Student: The target is a DUF5067 domain-containing protein from Companilactobacillus, possibly just one domain of it: MKKAKKQKAADEITAKQQENDNKQNNDQQKKTTNQIKNAGTYTDLTYDTDWYTFKISNDVKLIKDSNGDAALLVKYNYTNKTQNNEVPQRVQNTAIMLKQDNQQLSATAAKGEYATIVNSSNNGLVQPNKNFDGALLVKVKDTDSEVTMYFKNIQTNGWLDTTQPLKLK

The starting design is an 80-residue minibinder: SFTEEEYEEVLATATIKVRFEKIRGRNYLAVELESEGDVQLFLQELTPEQLRSPEKLAAIARKLIRIAIEVILARRRAAQ

Computed backbone of the complex, before any changes:
Amino acid sequence: MKKAKKQKAADEITAKQQENDNKQNNDQQKKTTNQIKNAGTYTDLTYDTDWYTFKISNDVKLIKDSNGDAALLVKYNYTNKTQNNEVPQRVQNTAIMLKQDNQQLSATAAKGEYATIVNSSNNGLVQPNKNFDGALLVKVKDTDSEVTMYFKNIQTNGWLDTTQPLKLK
Amino acid sequence: SFTEEEYEEVLATATIKVRFEKIRGRNYLAVELESEGDVQLFLQELTPEQLRSPEKLAAIARKLIRIAIEVILARRRAAQ
Repeated sequence: MKKAKKQKAADEITAKQQENDNKQNNDQQKKTTNQIKNAGTYTDLTYDTDWYTFKISNDVKLIKDSNGDAALLVKYNYTNKTQNNEVPQRVQNTAIMLKQDNQQLSATAAKGEYATIVNSSNNGLVQPNKNFDGALLVKVKDTDSEVTMYFKNIQTNGWLDTTQPLKLK
Repeated sequence: SFTEEEYEEVLATATIKVRFEKIRGRNYLAVELESEGDVQLFLQELTPEQLRSPEKLAAIARKLIRIAIEVILARRRAAQ
């Protein structure tokens, strides 16, 4: 009961946080949309826009999360191309979505050797024109099915046609 | 995990700055820790209750300082 209730609460918090982040990013987009020259491109593990660049590591790992459940670790480097301080976790949460079996995957917590990078990613601050090494950790629905990474189009607020499949085996 | 000696090594040369930041309408407590040229910046969003509580601000600052030290130590191990 406690573990299941805690996971459900965590899932609900993640979905609500992503919704709030999208609303805040959408308001900023309304102010600057007609000046956007690169709304988003993805090639060769690099997702680039006018506002940021994410370089995705090709060394993904299936690990156990803090509850012992299977989770996928994806390291990234984020570059802040704006004139404002940015919170990489909030930017990543709206910019990148992972799905497995047509379901969006939820963030989870690490322990042990991966806890430092995952915990630090949740609390990162990046000044203009600086970059940040981070990681996302999402609980998977199973350990066999492919996970697909989607990338935001910052002008339309939809998703790019180009995706990144991640094989777990 | 890291030893007490490793933590002390970072702290012996550390400069720590704590400040309030507002980013996209949200209030944060931010920590900047510098040790031997490695500068680490971390923050946490504050609730109104936390913003008004020195005890809660101190607890958040301690958490962020620990994260910064551990990141510096992890980077040092990777360079070995």

Where do they meet?

Tutor: The binder's third strand makes backbone hydrogen bonds with target Asn123 and Leu125. Its first two strands and their connecting loop reach target Asn85, Glu86, Val87 and Arg90, while its third helix rests against target Ser120 and Asn123. None of these binders has been made or assayed, so all structures and outcomes are predictions.

Student: What does the first round, p.Glu21Tyr, do?

Tutor: It comes out far behind in the prediction. Glu21, on the binder's first strand, hydrogen-bonds to target Asn85; with tyrosine, the binder has no reliable placement. The bulky ring may be unable to reproduce that polar contact.

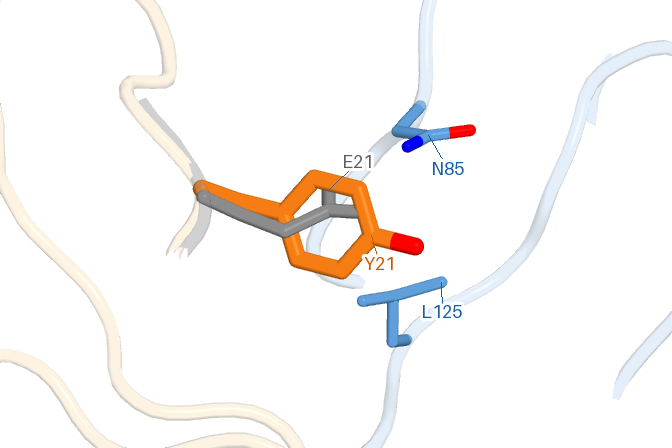
The replacement p.Glu21Tyr is overlaid on the earlier pose near target Asn85 and Leu125, with the old side chain gray, the new one orange and target residues blue. Each close-up shows one of several predicted models, with close polar atoms joined by dashes; some don't hold up in repeat predictions, and the text doesn't count them.

Student: And p.Ala74Ile, in the third helix?

Tutor: It is predicted to be harmful. Binder Ala74 has no consistent target contact, yet isoleucine leaves the docking uncertain. The contacts don't explain why.

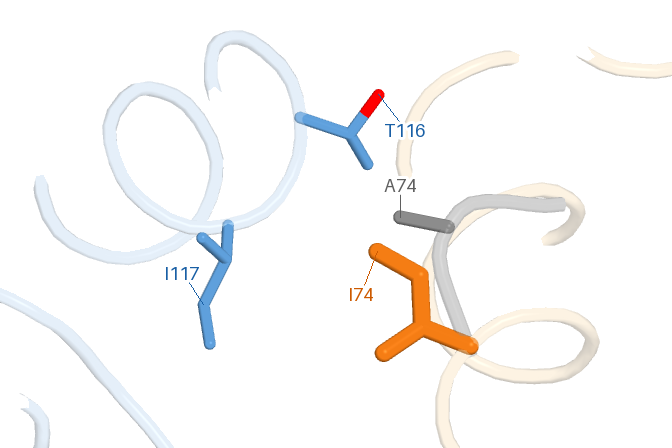
Here p.Ala74Ile appears with target Thr116 and Ile117.

Student: What about p.Val18Thr + p.Arg62Glu?

Tutor: The pair comes out ahead in the prediction and becomes the working design. Neither old residue steadily touches the target. Now the pose shifts: first-strand Thr18 meets target Ile13 and makes a backbone hydrogen bond with target Lys16, while third-helix Glu62 lies against target Lys6, plausibly a better neighbor for an acid than for arginine. Binder Leu11 and Ala14 gain backbone hydrogen bonds to target Lys5, and binder Phe20 reaches target Gln17. Neither replacement can be credited alone.

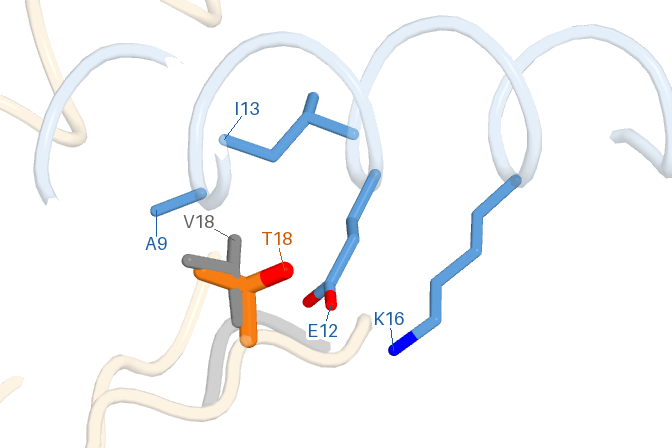
With the old binder overlaid on the new pose, p.Val18Thr is shown beside target Ala9, Glu12, Ile13 and Lys16.

Student: How does p.Glu21Gln + p.Phe42Ile compare with that?

Tutor: It falls far behind in the prediction. In the working design, Glu21 bonds to target Asn85, and third-strand Phe42 covers target Ser120, Asn123 and Gly124. The variant has no convincing pose, which could reflect the lost charge, the lost ring or both.

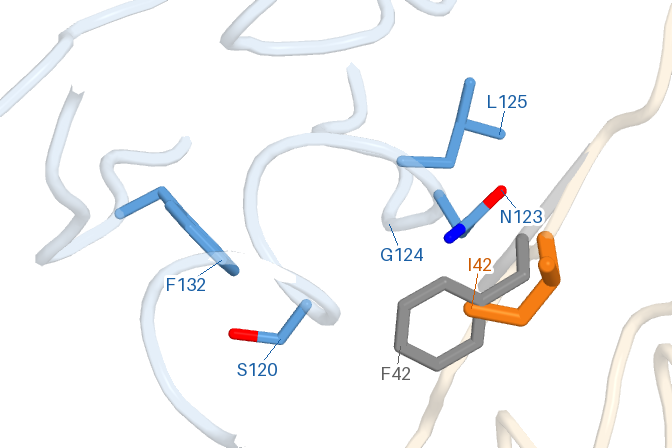
The view shows p.Phe42Ile among target Ser120, Asn123, Gly124, Leu125 and Phe132.

Student: And p.Ile16His + p.Glu45Asp?

Tutor: Together they are predicted to be harmful. First-strand Ile16 leans on target Lys5, a contact histidine doesn't keep. Third-strand Asp45 forms a salt bridge with target Arg90, which glutamate only grazes. Binder Phe20 takes over from Thr18 against target Ile13, but both backbone bonds to target Lys5 disappear. Those losses may outweigh the new bridge.

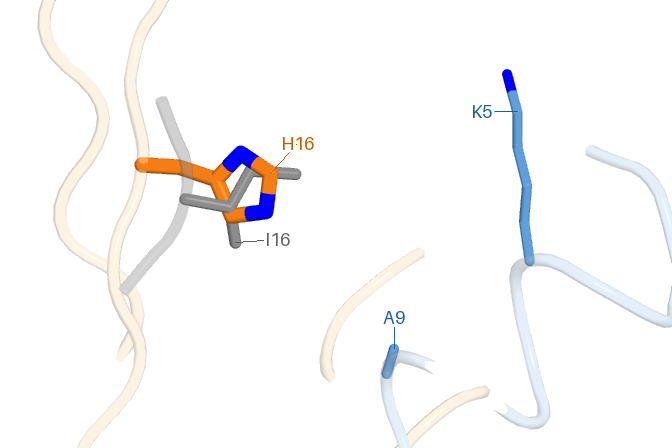
Target Lys5 and Ala9 are drawn with p.Ile16His.

Student: What happens with p.Phe42Met?

Tutor: The prediction puts it behind. Methionine keeps the contact with target Ser120 but loses target Asn123 and Gly124, although binder Ile67 picks up target Asn119. A flexible chain probably covers this patch less well than a flat ring.

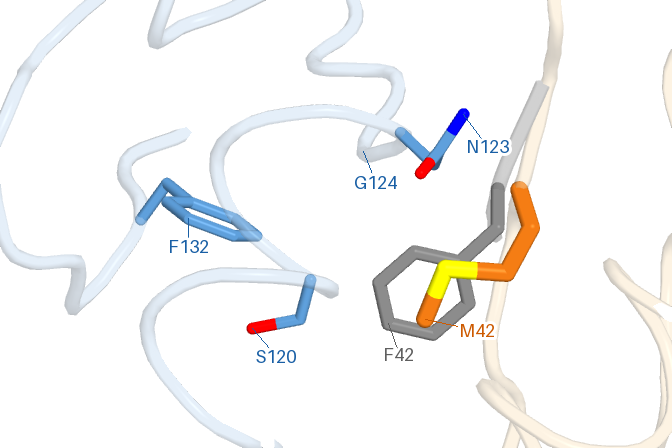
Here p.Phe42Met appears with target Ser120, Asn123, Gly124 and Phe132.

Student: And p.Phe42Gly?

Tutor: That is predicted to be very harmful. Glycine offers no side chain to lay over target Ser120, Asn123 and Gly124, and no dependable pose emerges. Its flexibility may also loosen the strand.

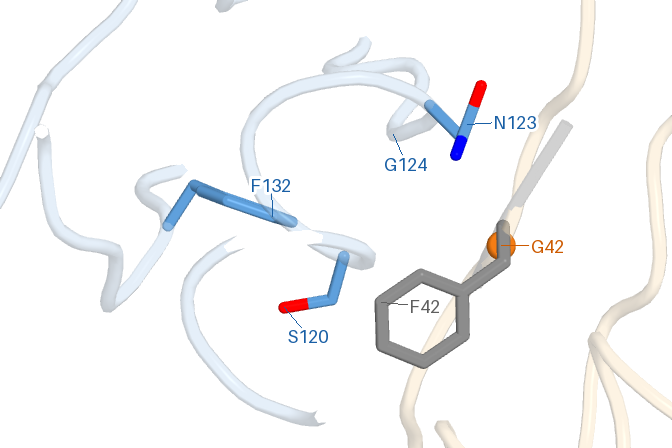
Target Ser120, Asn123, Gly124 and Phe132 are drawn around p.Phe42Gly.

Student: What about p.Phe42Gln?

Tutor: It comes out far behind in the prediction, with the binder's position unresolved. Glutamine is roughly methionine's size but polar, so the series suggests that the patch around target Gly124 prefers a partner both broad and hydrophobic. The binder keeps Phe42.

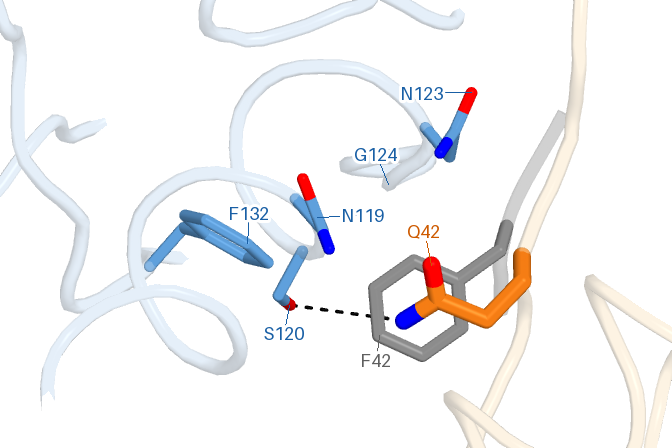
The view shows p.Phe42Gln near target Asn119, Ser120, Asn123 and Gly124.

Student: How does p.Leu11Met fare, in the first helix?

Tutor: It is predicted to be harmful. The backbone bond to target Lys5 survives, but the packing moves from target Lys6 to Lys5. Binder Glu8 gains a salt bridge with target Lys2, while binder Thr18 loses its bond to target Lys16. This mixed exchange offers no clear cause.

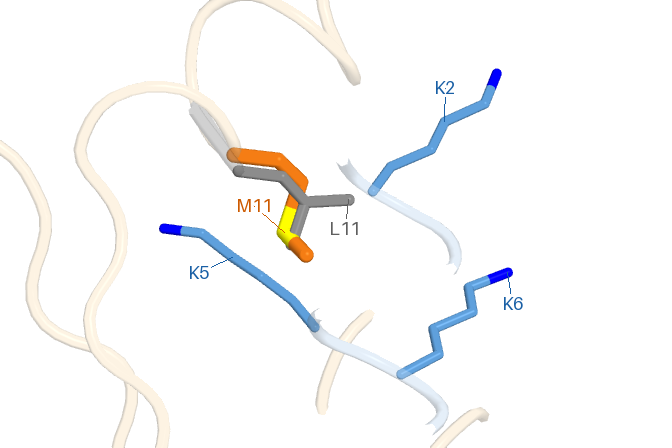
Here p.Leu11Met appears with target Lys2, Lys5 and Lys6.

Student: And p.Leu51Arg, in the second helix?

Tutor: It is predicted to be helpful and joins the working design. Arginine keeps leucine's backbone hydrogen bond to target Gln17 and adds a salt bridge with target Asp21. Reaching that acid with a long, positive side chain apparently outweighs the losses: binder Arg52 and Pro54 let go of target Gln17, and binder Thr18 no longer bonds to target Lys16.

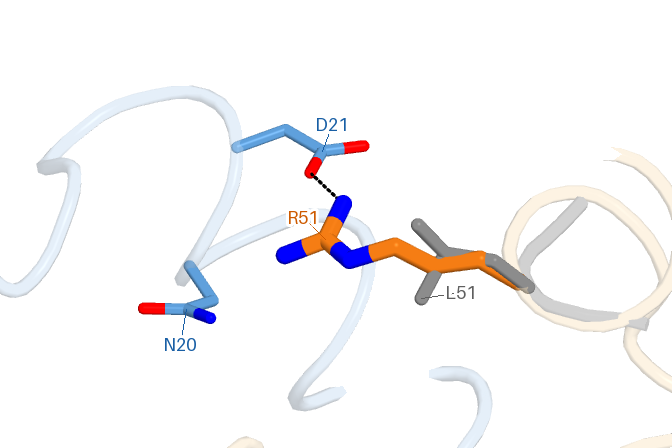
Target Asn20 and Asp21 are drawn with p.Leu51Arg.

Student: What does p.Leu64Tyr do?

Tutor: The prediction places it far behind. Leu64, on the binder's third helix, sits against target Asn123, and tyrosine leaves no trustworthy arrangement. The larger ring may crowd the spot where that asparagine pairs with the binder's strand.

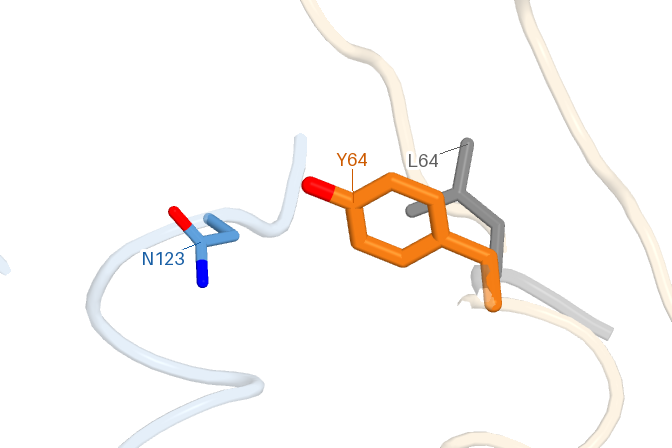
The view shows p.Leu64Tyr beside target Asn123.

Student: And p.Tyr28Ile, on the second strand?

Tutor: It is predicted to be very harmful. Binder Tyr28 touches target Val87 and, in the working design, hydrogen-bonds to target Arg90. Isoleucine has neither the reach nor the hydroxyl, which may be why the docking becomes uncertain.

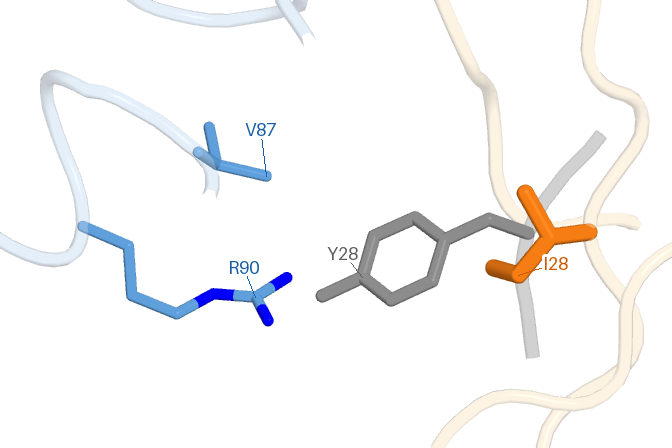
Here p.Tyr28Ile appears with target Val87 and Arg90.

Student: How about the round with p.Glu4Tyr + p.Ile23Lys?

Tutor: That pair lands far behind in the prediction, without a reliable pose. First-helix Glu4 has no steady contact in the working design, whereas first-strand Ile23 rests on target Asn85 and Val87. Putting a charge against valine is a plausible problem, but the two effects can't be separated.

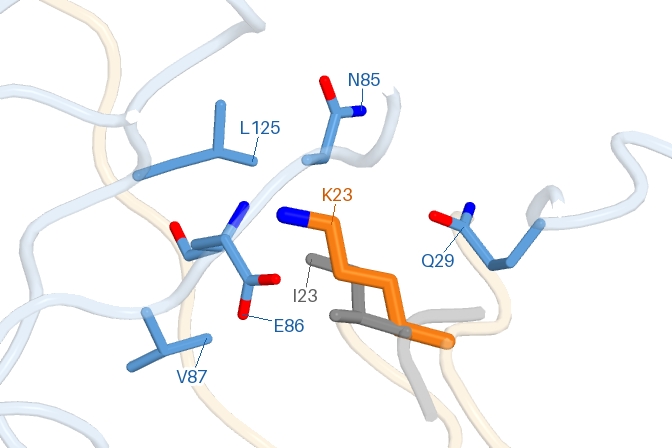
Overlaid on the earlier pose, p.Ile23Lys is shown near target Asn85, Glu86, Val87 and Leu125.

Student: What happens with p.Arg26Asp?

Tutor: It is predicted to be strongly harmful. Second-strand Arg26 lies against target Arg90 despite their like charges, and aspartate turns that into a salt bridge. However, binder Arg24 now sits near target Arg90, and binder Leu43 loses touch with target Gly124. These shifts hardly explain so large a drop, but they show why one charge pair shouldn't be judged in isolation.

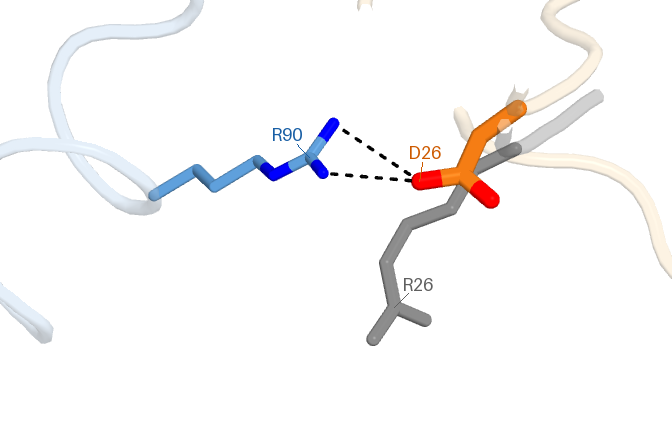
Target Arg90 is drawn with p.Arg26Asp.

Student: And p.Arg24Lys + p.Ile67Ala?

Tutor: They come out far behind in the prediction. The binder's loop residue Arg24 forms a salt bridge with target Glu86, and its third-helix Ile67 contacts target Ser120 and Asn123; the variant finds no credible placement. Lysine keeps the charge with a different geometry, and alanine removes hydrophobic bulk. Either could matter.

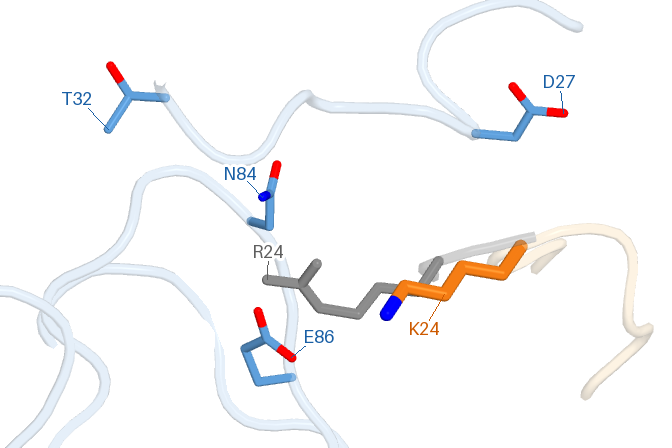
The view shows p.Arg24Lys with target Asp27, Thr32, Asn84 and Glu86.

Student: What about p.Lys63Tyr?

Tutor: It is predicted to be harmless, about level with the working design, which keeps Lys63. This third-helix lysine only brushes target Asn123, and tyrosine just skims target Asn119 and Asn123, so the position seems peripheral.

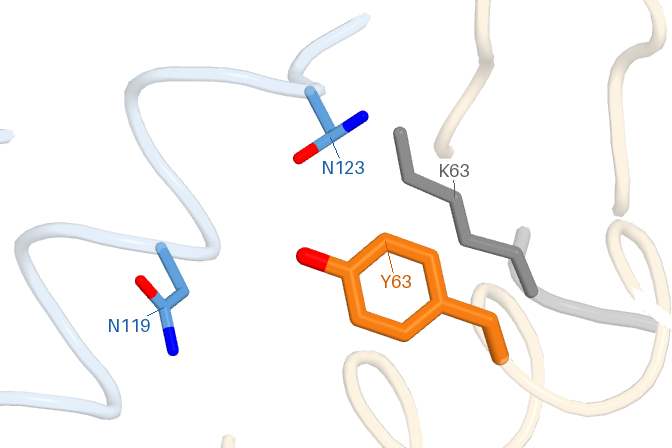
Here p.Lys63Tyr appears with target Asn119 and Asn123.

Student: And p.Leu43Gln, on the third strand?

Tutor: It comes out ahead in the prediction and is kept. Like leucine, glutamine lies against target Val87 and Leu125 and holds the backbone bonds to target Asn123. Its other packing moves from target Gly124 to Asn123, and it adds hydrogen bonds to the backbone of target Asn122 and Gly124. The amide probably satisfies polar groups that leucine can only cover.

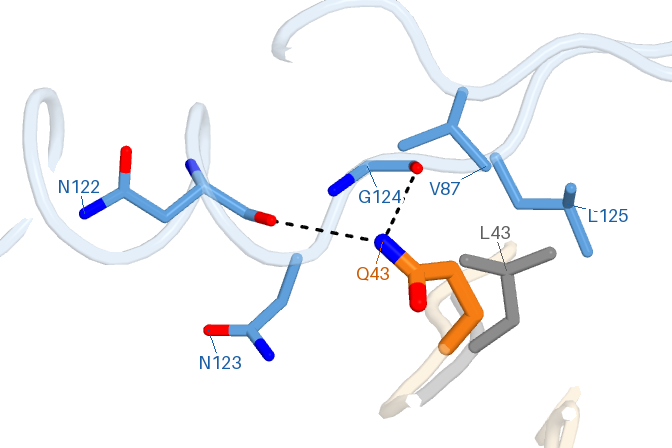
Target Val87, Asn122, Asn123, Gly124 and Leu125 are drawn around p.Leu43Gln.

Student: Which design is best overall?

Tutor: The one carrying p.Val18Thr + p.Leu43Gln + p.Leu51Arg + p.Arg62Glu, which is far ahead of the start in the prediction and has a confidently modelled interface: SFTEEEYEEVLATATIKTRFEKIRGRNYLAVELESEGDVQLFQQELTPEQRRSPEKLAAIAEKLIRIAIEVILARRRAAQ

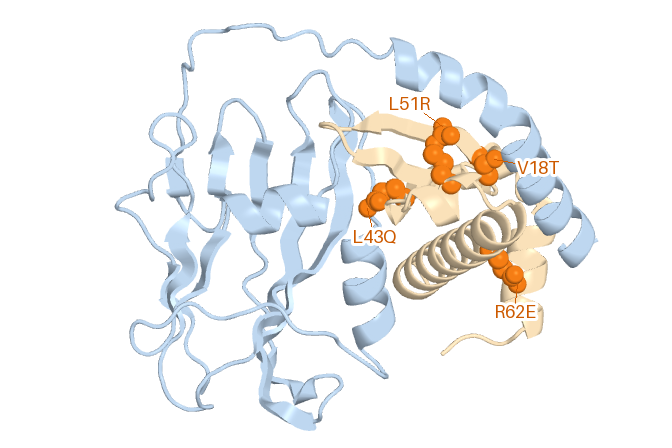
The whole final complex shows the target in pale blue and the binder in pale orange, with side chains that differ from the start as orange spheres.

Student: So what does this target want from a binder?

Tutor: The predictions favor a strand paired with target Asn123 and Leu125, carrying a broad hydrophobic ring at binder position 42 and a hydrogen-bonding amide at 43. Along the target's first helix, they favor a positive side chain at binder position 51, facing target Asp21, and binder Thr18 and Glu62 as a pair, the latter ending up salt-bridged to target Lys6.

They also favor keeping binder Glu21, Arg26 and Tyr28 against target Asn85, Arg90 and Val87, with leucine at binder positions 11 and 64. Binder Ile16, Ile23, Arg24 and Ile67 look worth preserving, though that evidence comes only from paired replacements. The predictions argue against shrinking binder position 42 or making it polar, putting tyrosine at 21 or 64, and assuming that a new salt bridge to target Arg90 means a better design.